Nanobody substitutions against MJ1170

A tyrosine set between two glycines on a strand was the most distinctive residue of this site, in a neighborhood full of aspartates and glutamates. The target was the UPF0145 protein MJ1170 from Methanocaldococcus, possibly just one domain of it, and the binder was a 117-residue nanobody. Every structure and change in binding described here was predicted by computation, and none was measured.

Target sequence: MILMITSTTDNLEGFKIVKYLGVVIGYGDDPDDALEDLIDVAEDMGANAVIGIRISNELTTEIISDENYAVPELTYYAYGTAVIVEKID

Starting nanobody: EVQLVESGGGLVQTGGSLRLSCTASGSLEKIHKMGWYRQVPGTQYELVAGIRKSGYAYYEDSVKGRFTISRDNAKNTLYLQMNSLKPEDTGMYYCAGRFKGQFSYSWGQGTQVTVSS

Folding the sequences together gives this model.
């Protein structure tokens, strides 16, 4: 099992970036949920690290059922760059 | 688009039990967080119980000890076992979840639970 490295910085001390896989975004009902989602998405891309992570939120509307009832709620999103890194020896 | 379909609702007397089922058209392992929501007539929607991908379950205070949420990933099904039902549990119950990398929740159409006195 690969342990996913996460950071808000663009580089990881002691590691070199060997491949850039792309931007990833995760969503959740709180920051931890958004980070967990981000990691899962990055893992599917084959990443072992996500760098440059930022977390934000926005007010959104959930439409529930055929009555079209709308509920405002806060949605969190986390984004970063999925990469493959190797330890520097 | 992933669809969620609830079943198992019905009419039951106070103290009775029901088991709700929610079947997903896609893999449940792609859902970080799933839950059961309800709307009691004249009230706002509320989370009844939720379960994370890890299996960690959490409950609204009024149902703790009476309701149990569980998931069966092999059957793509989320369950809500409802015991010791009370008239105040009457409402429309919805299954909902956020699939991996999706902005919005996916919601089912709901299943009616009616608890008579």
């Amino acid at each position: 099992m690969i342990l996913m490295i996460t950071s808000t910085t663009d580089n990881l001390e002691g590691f070199k970036i060997v491949k850039y896989l792309g931007v990833v975004i995760g969503y959740g009902d709180d920051p931890d949920d958004a980070l967990e989602d981000l990691i899962d998405v990055a893992e599917d891309m084959g990443a072992n690290a996500v760098i440059g992570i930022r977390i934000s939120n926005e007010l959104t509307t959930e439409i529930i059922s055929d009555e079209n009832y709308a509920v405002p709620e806060l949605t969190y999103y986390a984004y970063g760059t999925a990469v493959i890194v190797e330890k520097i020896d | 688009e992933v669809q969620l379909v609830e079943s198992g609702g019905g009419l039951v007397q106070t103290g009775g039990s029901l088991r709700l089922s929610c079947t997903a058209s896609g893999s449940l392992e792609k859902i970080h967080k799933m839950g059961w929501y309800r709307q009691v007539p004249g009230t706002q929607y509320e989370l009844v119980a939720g379960i994370r991908k890890s299996g960690y379950a959490y409950y609204e205070d009024s149902v703790k000890g009476r309701f149990t949420i569980s998931r069966d990933n092999a059957k793509n099904t989320l369950y809500l076992q409802m015991n010791s039902l009370k008239p105040e549990d009457t409402g429309m119950y919805y299954c909902a979840g956020r699939f991996k990398g999706q902005f919005s929740y996916s919601w089912g159409q709901g299943t009616q639970v009616t608890v008579s006195s």

Numbering runs sequentially along each chain, without an antibody scheme. Substitutions always refer to the nanobody, and each round was compared with the working design, the best one up to that point.

1. H32T/R98K was predicted to weaken binding. It put a small hydroxyl side chain in CDR1 and traded one positive residue for another in CDR3. Neither the starting nanobody nor this variant docked convincingly, so no contact could explain the loss.

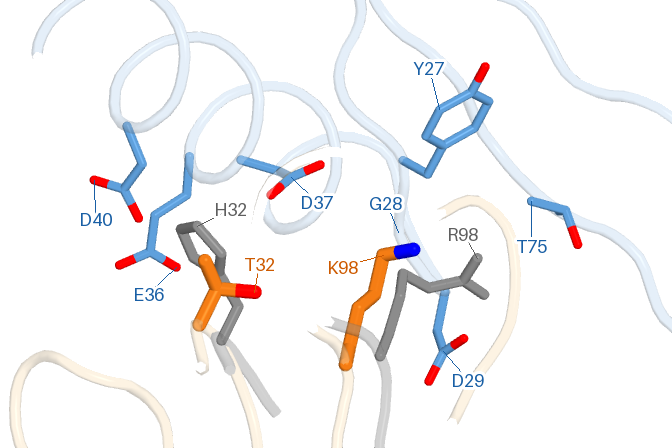
H32T/R98K near target Tyr27, Asp29 and Asp37, with old side chains in gray, new ones in orange and target residues in blue. The close-ups each come from a single predicted structure, whose polar contacts are dashed; only those that persist from model to model count as bonds in the text.

2. G101R/F103V/S104L made the nanobody bind worse in the prediction. CDR3 gained a positive charge and two aliphatic side chains while losing a flexible glycine and an aromatic ring. Its placement stayed uncertain, leaving the cause open.

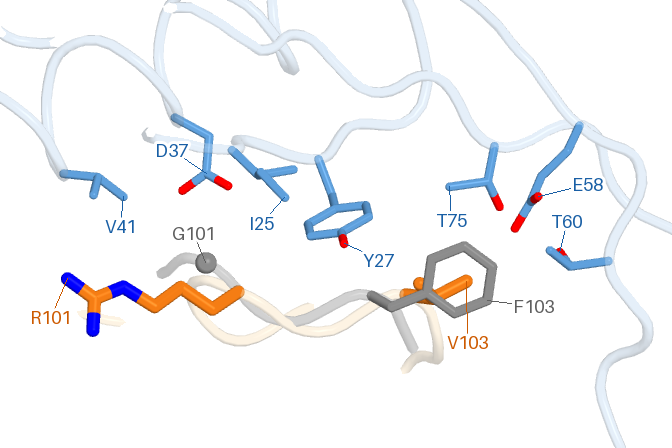
F103V and G101R with target Tyr27, Asp37, Val41 and Glu58.

3. The R98M/F99L/G101D variant was a worse predicted binder than the working design. There was again no reliable pose. Removing a positive charge from CDR3 and adding a negative one may have suited the acidic target poorly.

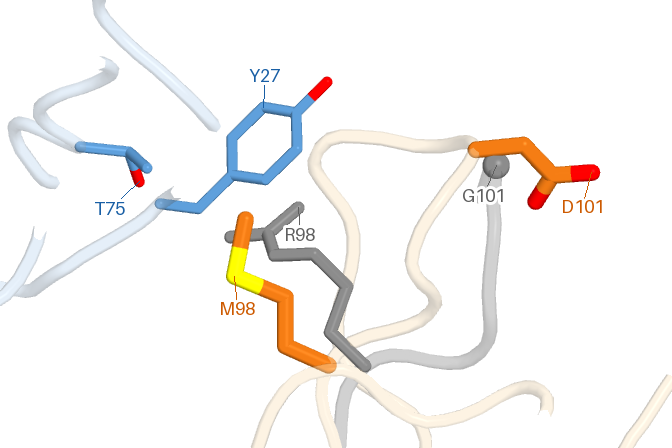
R98M and G101D with target Tyr27 and Thr75, the old binder overlaid on the new pose.

4. With F103N swapped in, the nanobody was expected to bind about as well as before. The small polar Asn103 in CDR3 rested against target Tyr27, whereas the phenylalanine version had no dependable placement. That contact brought no clear gain, and the starting sequence stayed.

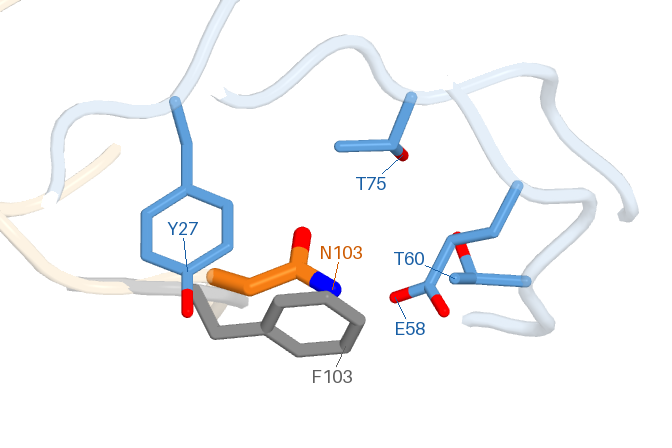
F103N with target Tyr27, Glu58, Thr60 and Thr75.

5. K100F/G101D/F103Y was modeled next and appeared to impair binding. Like round 3, it made CDR3 more negative, here by losing a lysine and adding an aspartate. Repulsion was plausible, but there was no trustworthy pose to confirm it.

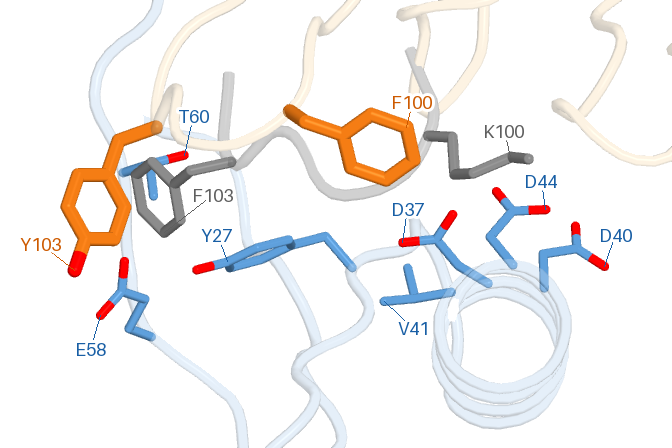
F103Y and K100F with target Tyr27, Asp40, Asp44 and Glu58.

6. H32V lowered the predicted affinity. Valine cannot make the side-chain hydrogen bonds that histidine offered in CDR1, though with both complexes unsettled, no particular lost bond could be identified.

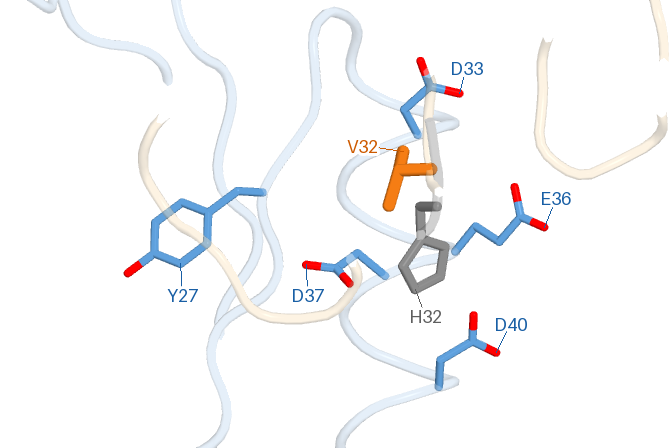
H32V with target Asp33, Glu36, Asp37 and Asp40.

7. R98L/F103L/Y105F made the nanobody a poorer binder in the model. CDR3 became greasier, giving up a charge and a hydroxyl group. The docking remained too uncertain to explain the result.

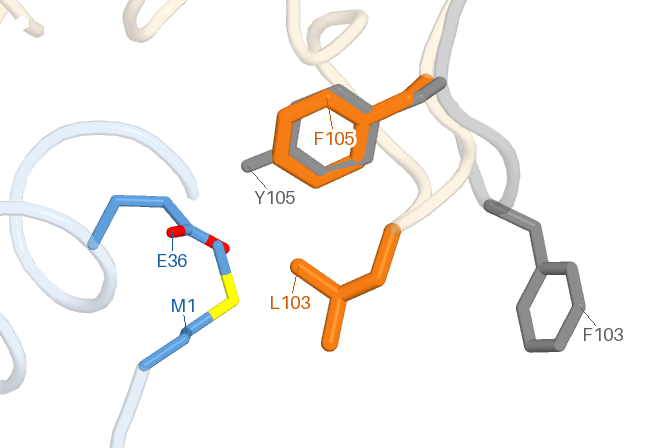
Y105F and F103L with target Met1 and Glu36, the old binder overlaid on the new pose.

8. The Y105K variant was a better predicted binder and became the working design. The complex now had a credible pose, in which Lys105 of CDR3 formed salt bridges with target Asp29 and Glu73 and lay against Glu62. A flexible positive side chain among these carboxylates probably helped anchor the loop in a way tyrosine could not.

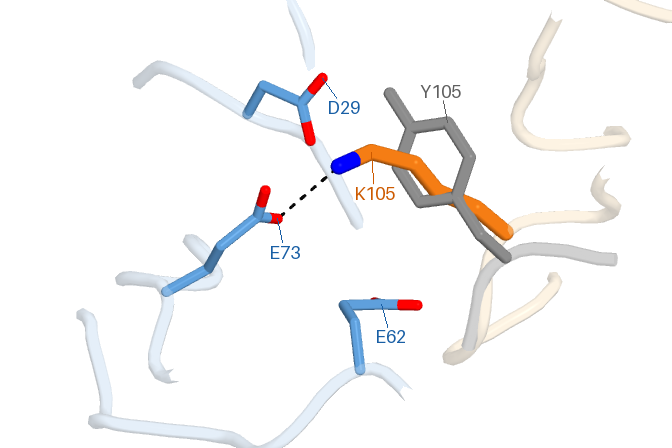
Y105K with target Asp29, Glu62 and Glu73.

9. Swapping in R98P left a much weaker predicted binder. The nanobody's Arg98 had lain across target Tyr27 and Gly28 and paired with Asp29. With proline, the pose was no longer reliable. Proline removes the long charged side chain and also restricts the backbone at the base of CDR3, and either could have contributed.

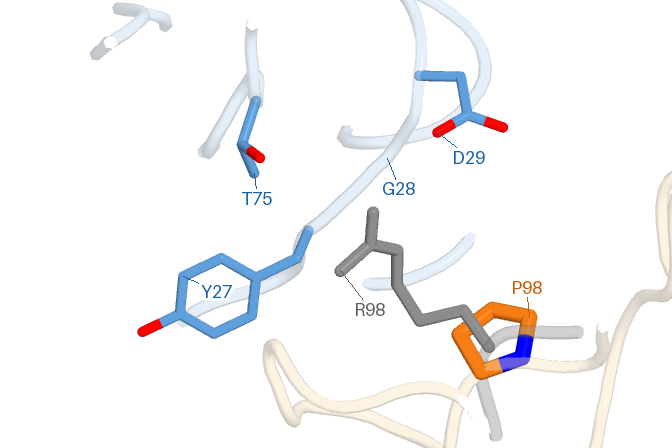
R98P with target Tyr27, Gly28 and Asp29.

10. Modeling H32V/R98K/F103P suggested impaired binding. The nanobody's His32 had sat against target Glu36, Asp37 and Asp40, hydrogen-bonding to the last, while valine only grazed Asp37. Lysine at 98 contacted target Tyr27, including its backbone, but missed Asp29. Proline at 103 kept only Tyr27, where phenylalanine had also reached Glu58, Thr60 and Thr75.

Elsewhere, the nanobody's Arg52 gained a salt bridge to target Asp33, and its Lys33 lost one to target Asp30. The thinner contacts at all three substituted positions probably outweighed the gain.

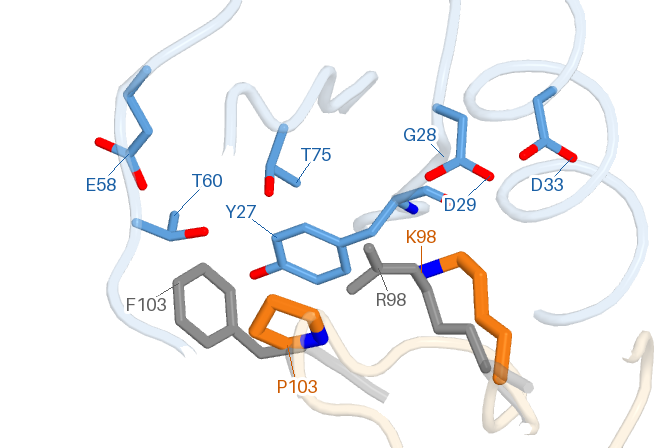
R98K and F103P with target Tyr27, Asp29, Glu58 and Thr60.

11. H32R/F99E/F103K improved predicted binding, and all three substitutions were carried forward. The new Arg32 formed salt bridges with Asp33, Glu36, Asp37 and Asp40 on the target's helix and hydrogen-bonded to the Asp33 backbone. Lysine at 103 kept the packing on target Tyr27 and Thr60 and added a salt bridge to Glu58. In CDR3, Phe99 had only brushed target Asp37, and its glutamate replacement made no lasting contact.

The nanobody's Lys33 also paired with target Asp33, while its Lys53 let go of Asp40. Better charge matching was the likely explanation, though no substitution could be credited alone.

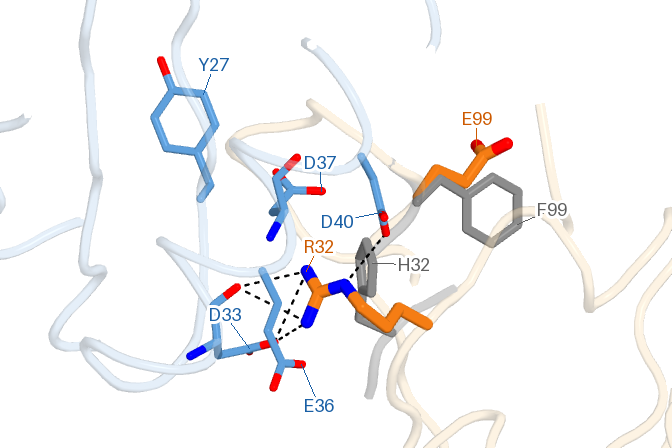
H32R and F99E with target Asp33, Glu36, Asp37 and Asp40.

12. R52K/S104H made the nanobody bind better in the prediction, and both joined the working design. In CDR2, lysine preserved arginine's salt bridge to target Glu36. In CDR3, Ser104 had hardly reached target Glu62, whereas histidine hydrogen-bonded to it and to the Thr61 backbone. The new bonds could account for the gain, but the two substitutions were never separated.

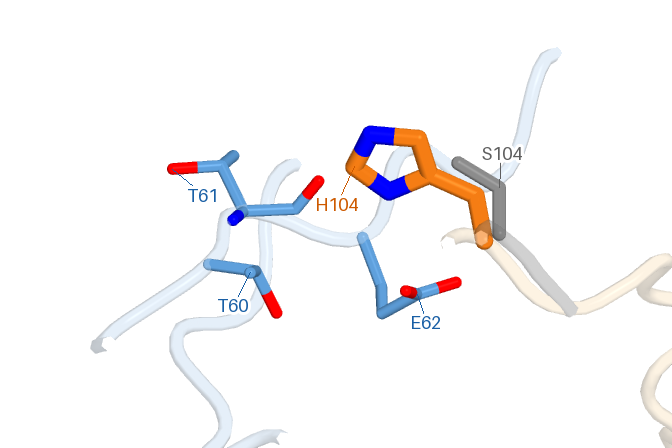
S104H with target Thr60, Thr61 and Glu62.

13. The R32Y/K100N variant was computed to be a worse binder than the working design. Tyrosine at 32 packed against target Tyr27, Asp33 and Asp37 and bonded to the Tyr27 backbone, but arginine's salt bridges were gone. In CDR3, Lys100 had stretched along target Asp40, Val41 and Asp44, pairing with Asp44. Asparagine instead hydrogen-bonded to Asp37 and Asp40. Although the nanobody's Lys53 regained target Asp40, neutral contacts seemed a poor trade for two positive charges.

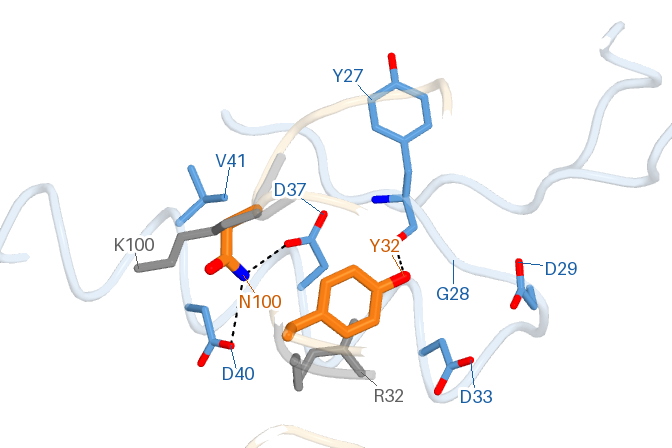
R32Y and K100N with target Tyr27, Asp33, Asp37 and Asp40.

14. With R32K/R98K swapped in, predicted binding ended up weaker despite the unchanged charge. Lysine at 32 paired with target Asp37 and Asp40, losing arginine's salt bridges to Asp33 and Glu36. Lysine at 98 stayed on target Tyr27 but switched from Asp29 to Asp37. Arginine's broad guanidinium group may have spanned these partners better at one or both positions.

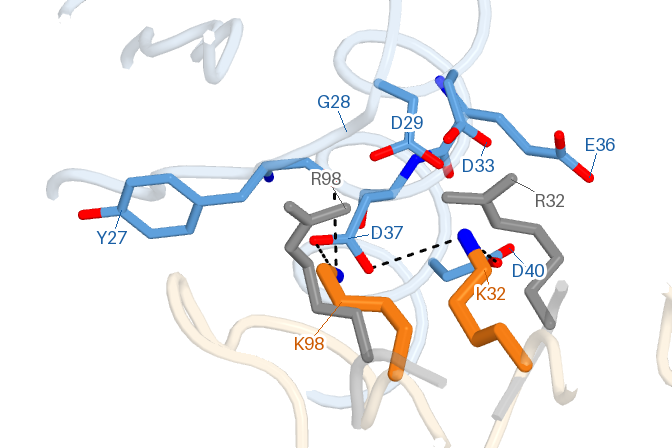
R32K and R98K with target Tyr27, Asp29, Asp33, Asp37 and Asp40.

15. G101H, when modeled, appeared to impair binding. The CDR3 backbone kept its hydrogen bond to target Asp37, and histidine added packing against Val41, so the contacts did not explain the loss. The loop may have preferred glycine's conformational freedom.

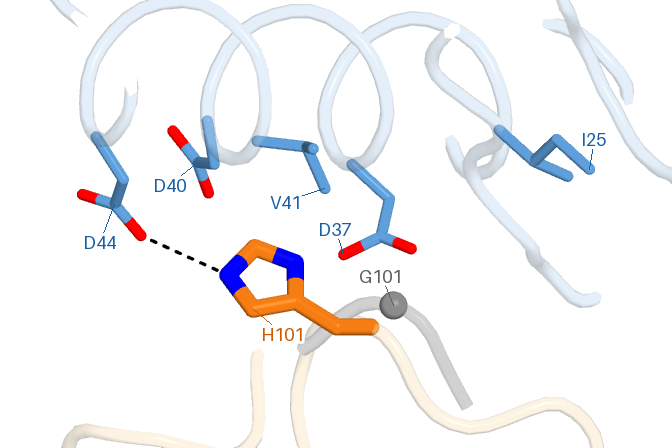
G101H with target Asp37, Asp40 and Val41.

16. R98Y/K105Y sharply weakened predicted binding. Tyrosine at 98 still covered target Tyr27 and Gly28 and bonded to their backbone, but lost the Asp29 salt bridge. Tyrosine at 105 stayed against target Glu62 and hydrogen-bonded to Asp29, giving up salt bridges to Asp29 and Glu73 and a backbone bond to Glu62.

The nanobody's Lys100 also lost its packing along the target helix, while its Lys52 gained a salt bridge to target Asp33. As round 8 had suggested, this acidic patch seemed to favor positive charge over aromatic bulk.

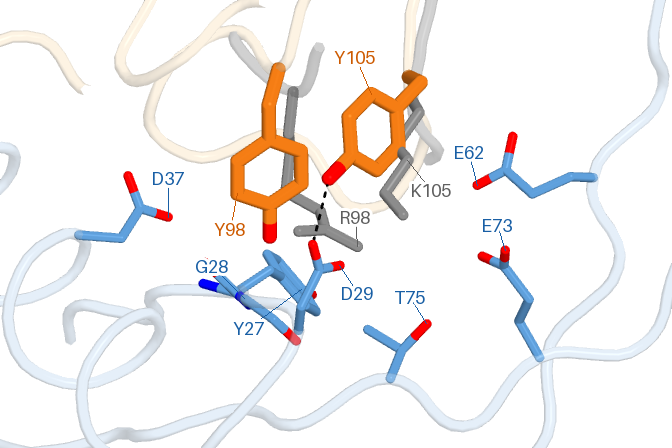
R98Y and K105Y with target Tyr27, Asp29, Glu62 and Glu73.

The best design overall came from round 12 and carried H32R/R52K/F99E/F103K/S104H/Y105K. It had a confidently modeled interface and was predicted to bind far better than the starting nanobody.

Final nanobody: EVQLVESGGGLVQTGGSLRLSCTASGSLEKIRKMGWYRQVPGTQYELVAGIKKSGYAYYEDSVKGRFTISRDNAKNTLYLQMNSLKPEDTGMYYCAGREKGQKHKSWGQGTQVTVSS

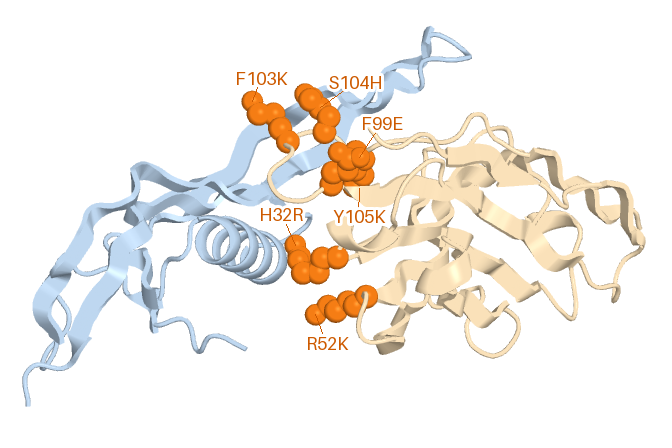
The final complex, with the target in pale blue, the binder in pale orange and side chains that differ from the start as orange spheres.

The predictions favored long, positive side chains matched to the target's carboxylates. Along the target helix, the nanobody's Arg32 engaged Asp33, Glu36 and Asp40, its Lys52 reached Glu36, and its Lys100 reached Asp44. Target Asp29 was shared by nanobody Lys33, Arg98 and Lys105, and Lys105, the only substitution to help on its own, also reached Glu73. Target Tyr27 offered a packing surface for nanobody Arg98 and Lys103, the latter also pairing with Glu58.

The favored design also had a hydrogen-bonding histidine at 104 and glycine at 101. Its framework, never varied, supplied aromatic packing from Tyr45, Tyr94 and Trp107 around target Ile64, while its Gln39 hydrogen-bonded to target Tyr69.

The predictions argued against proline at 98, valine at 32 and histidine at 101. Combinations that replaced the contacting positive residues with neutral ones also fared poorly, as did changing Arg32 and Arg98 to lysine together, which suggested that side-chain shape mattered along with charge.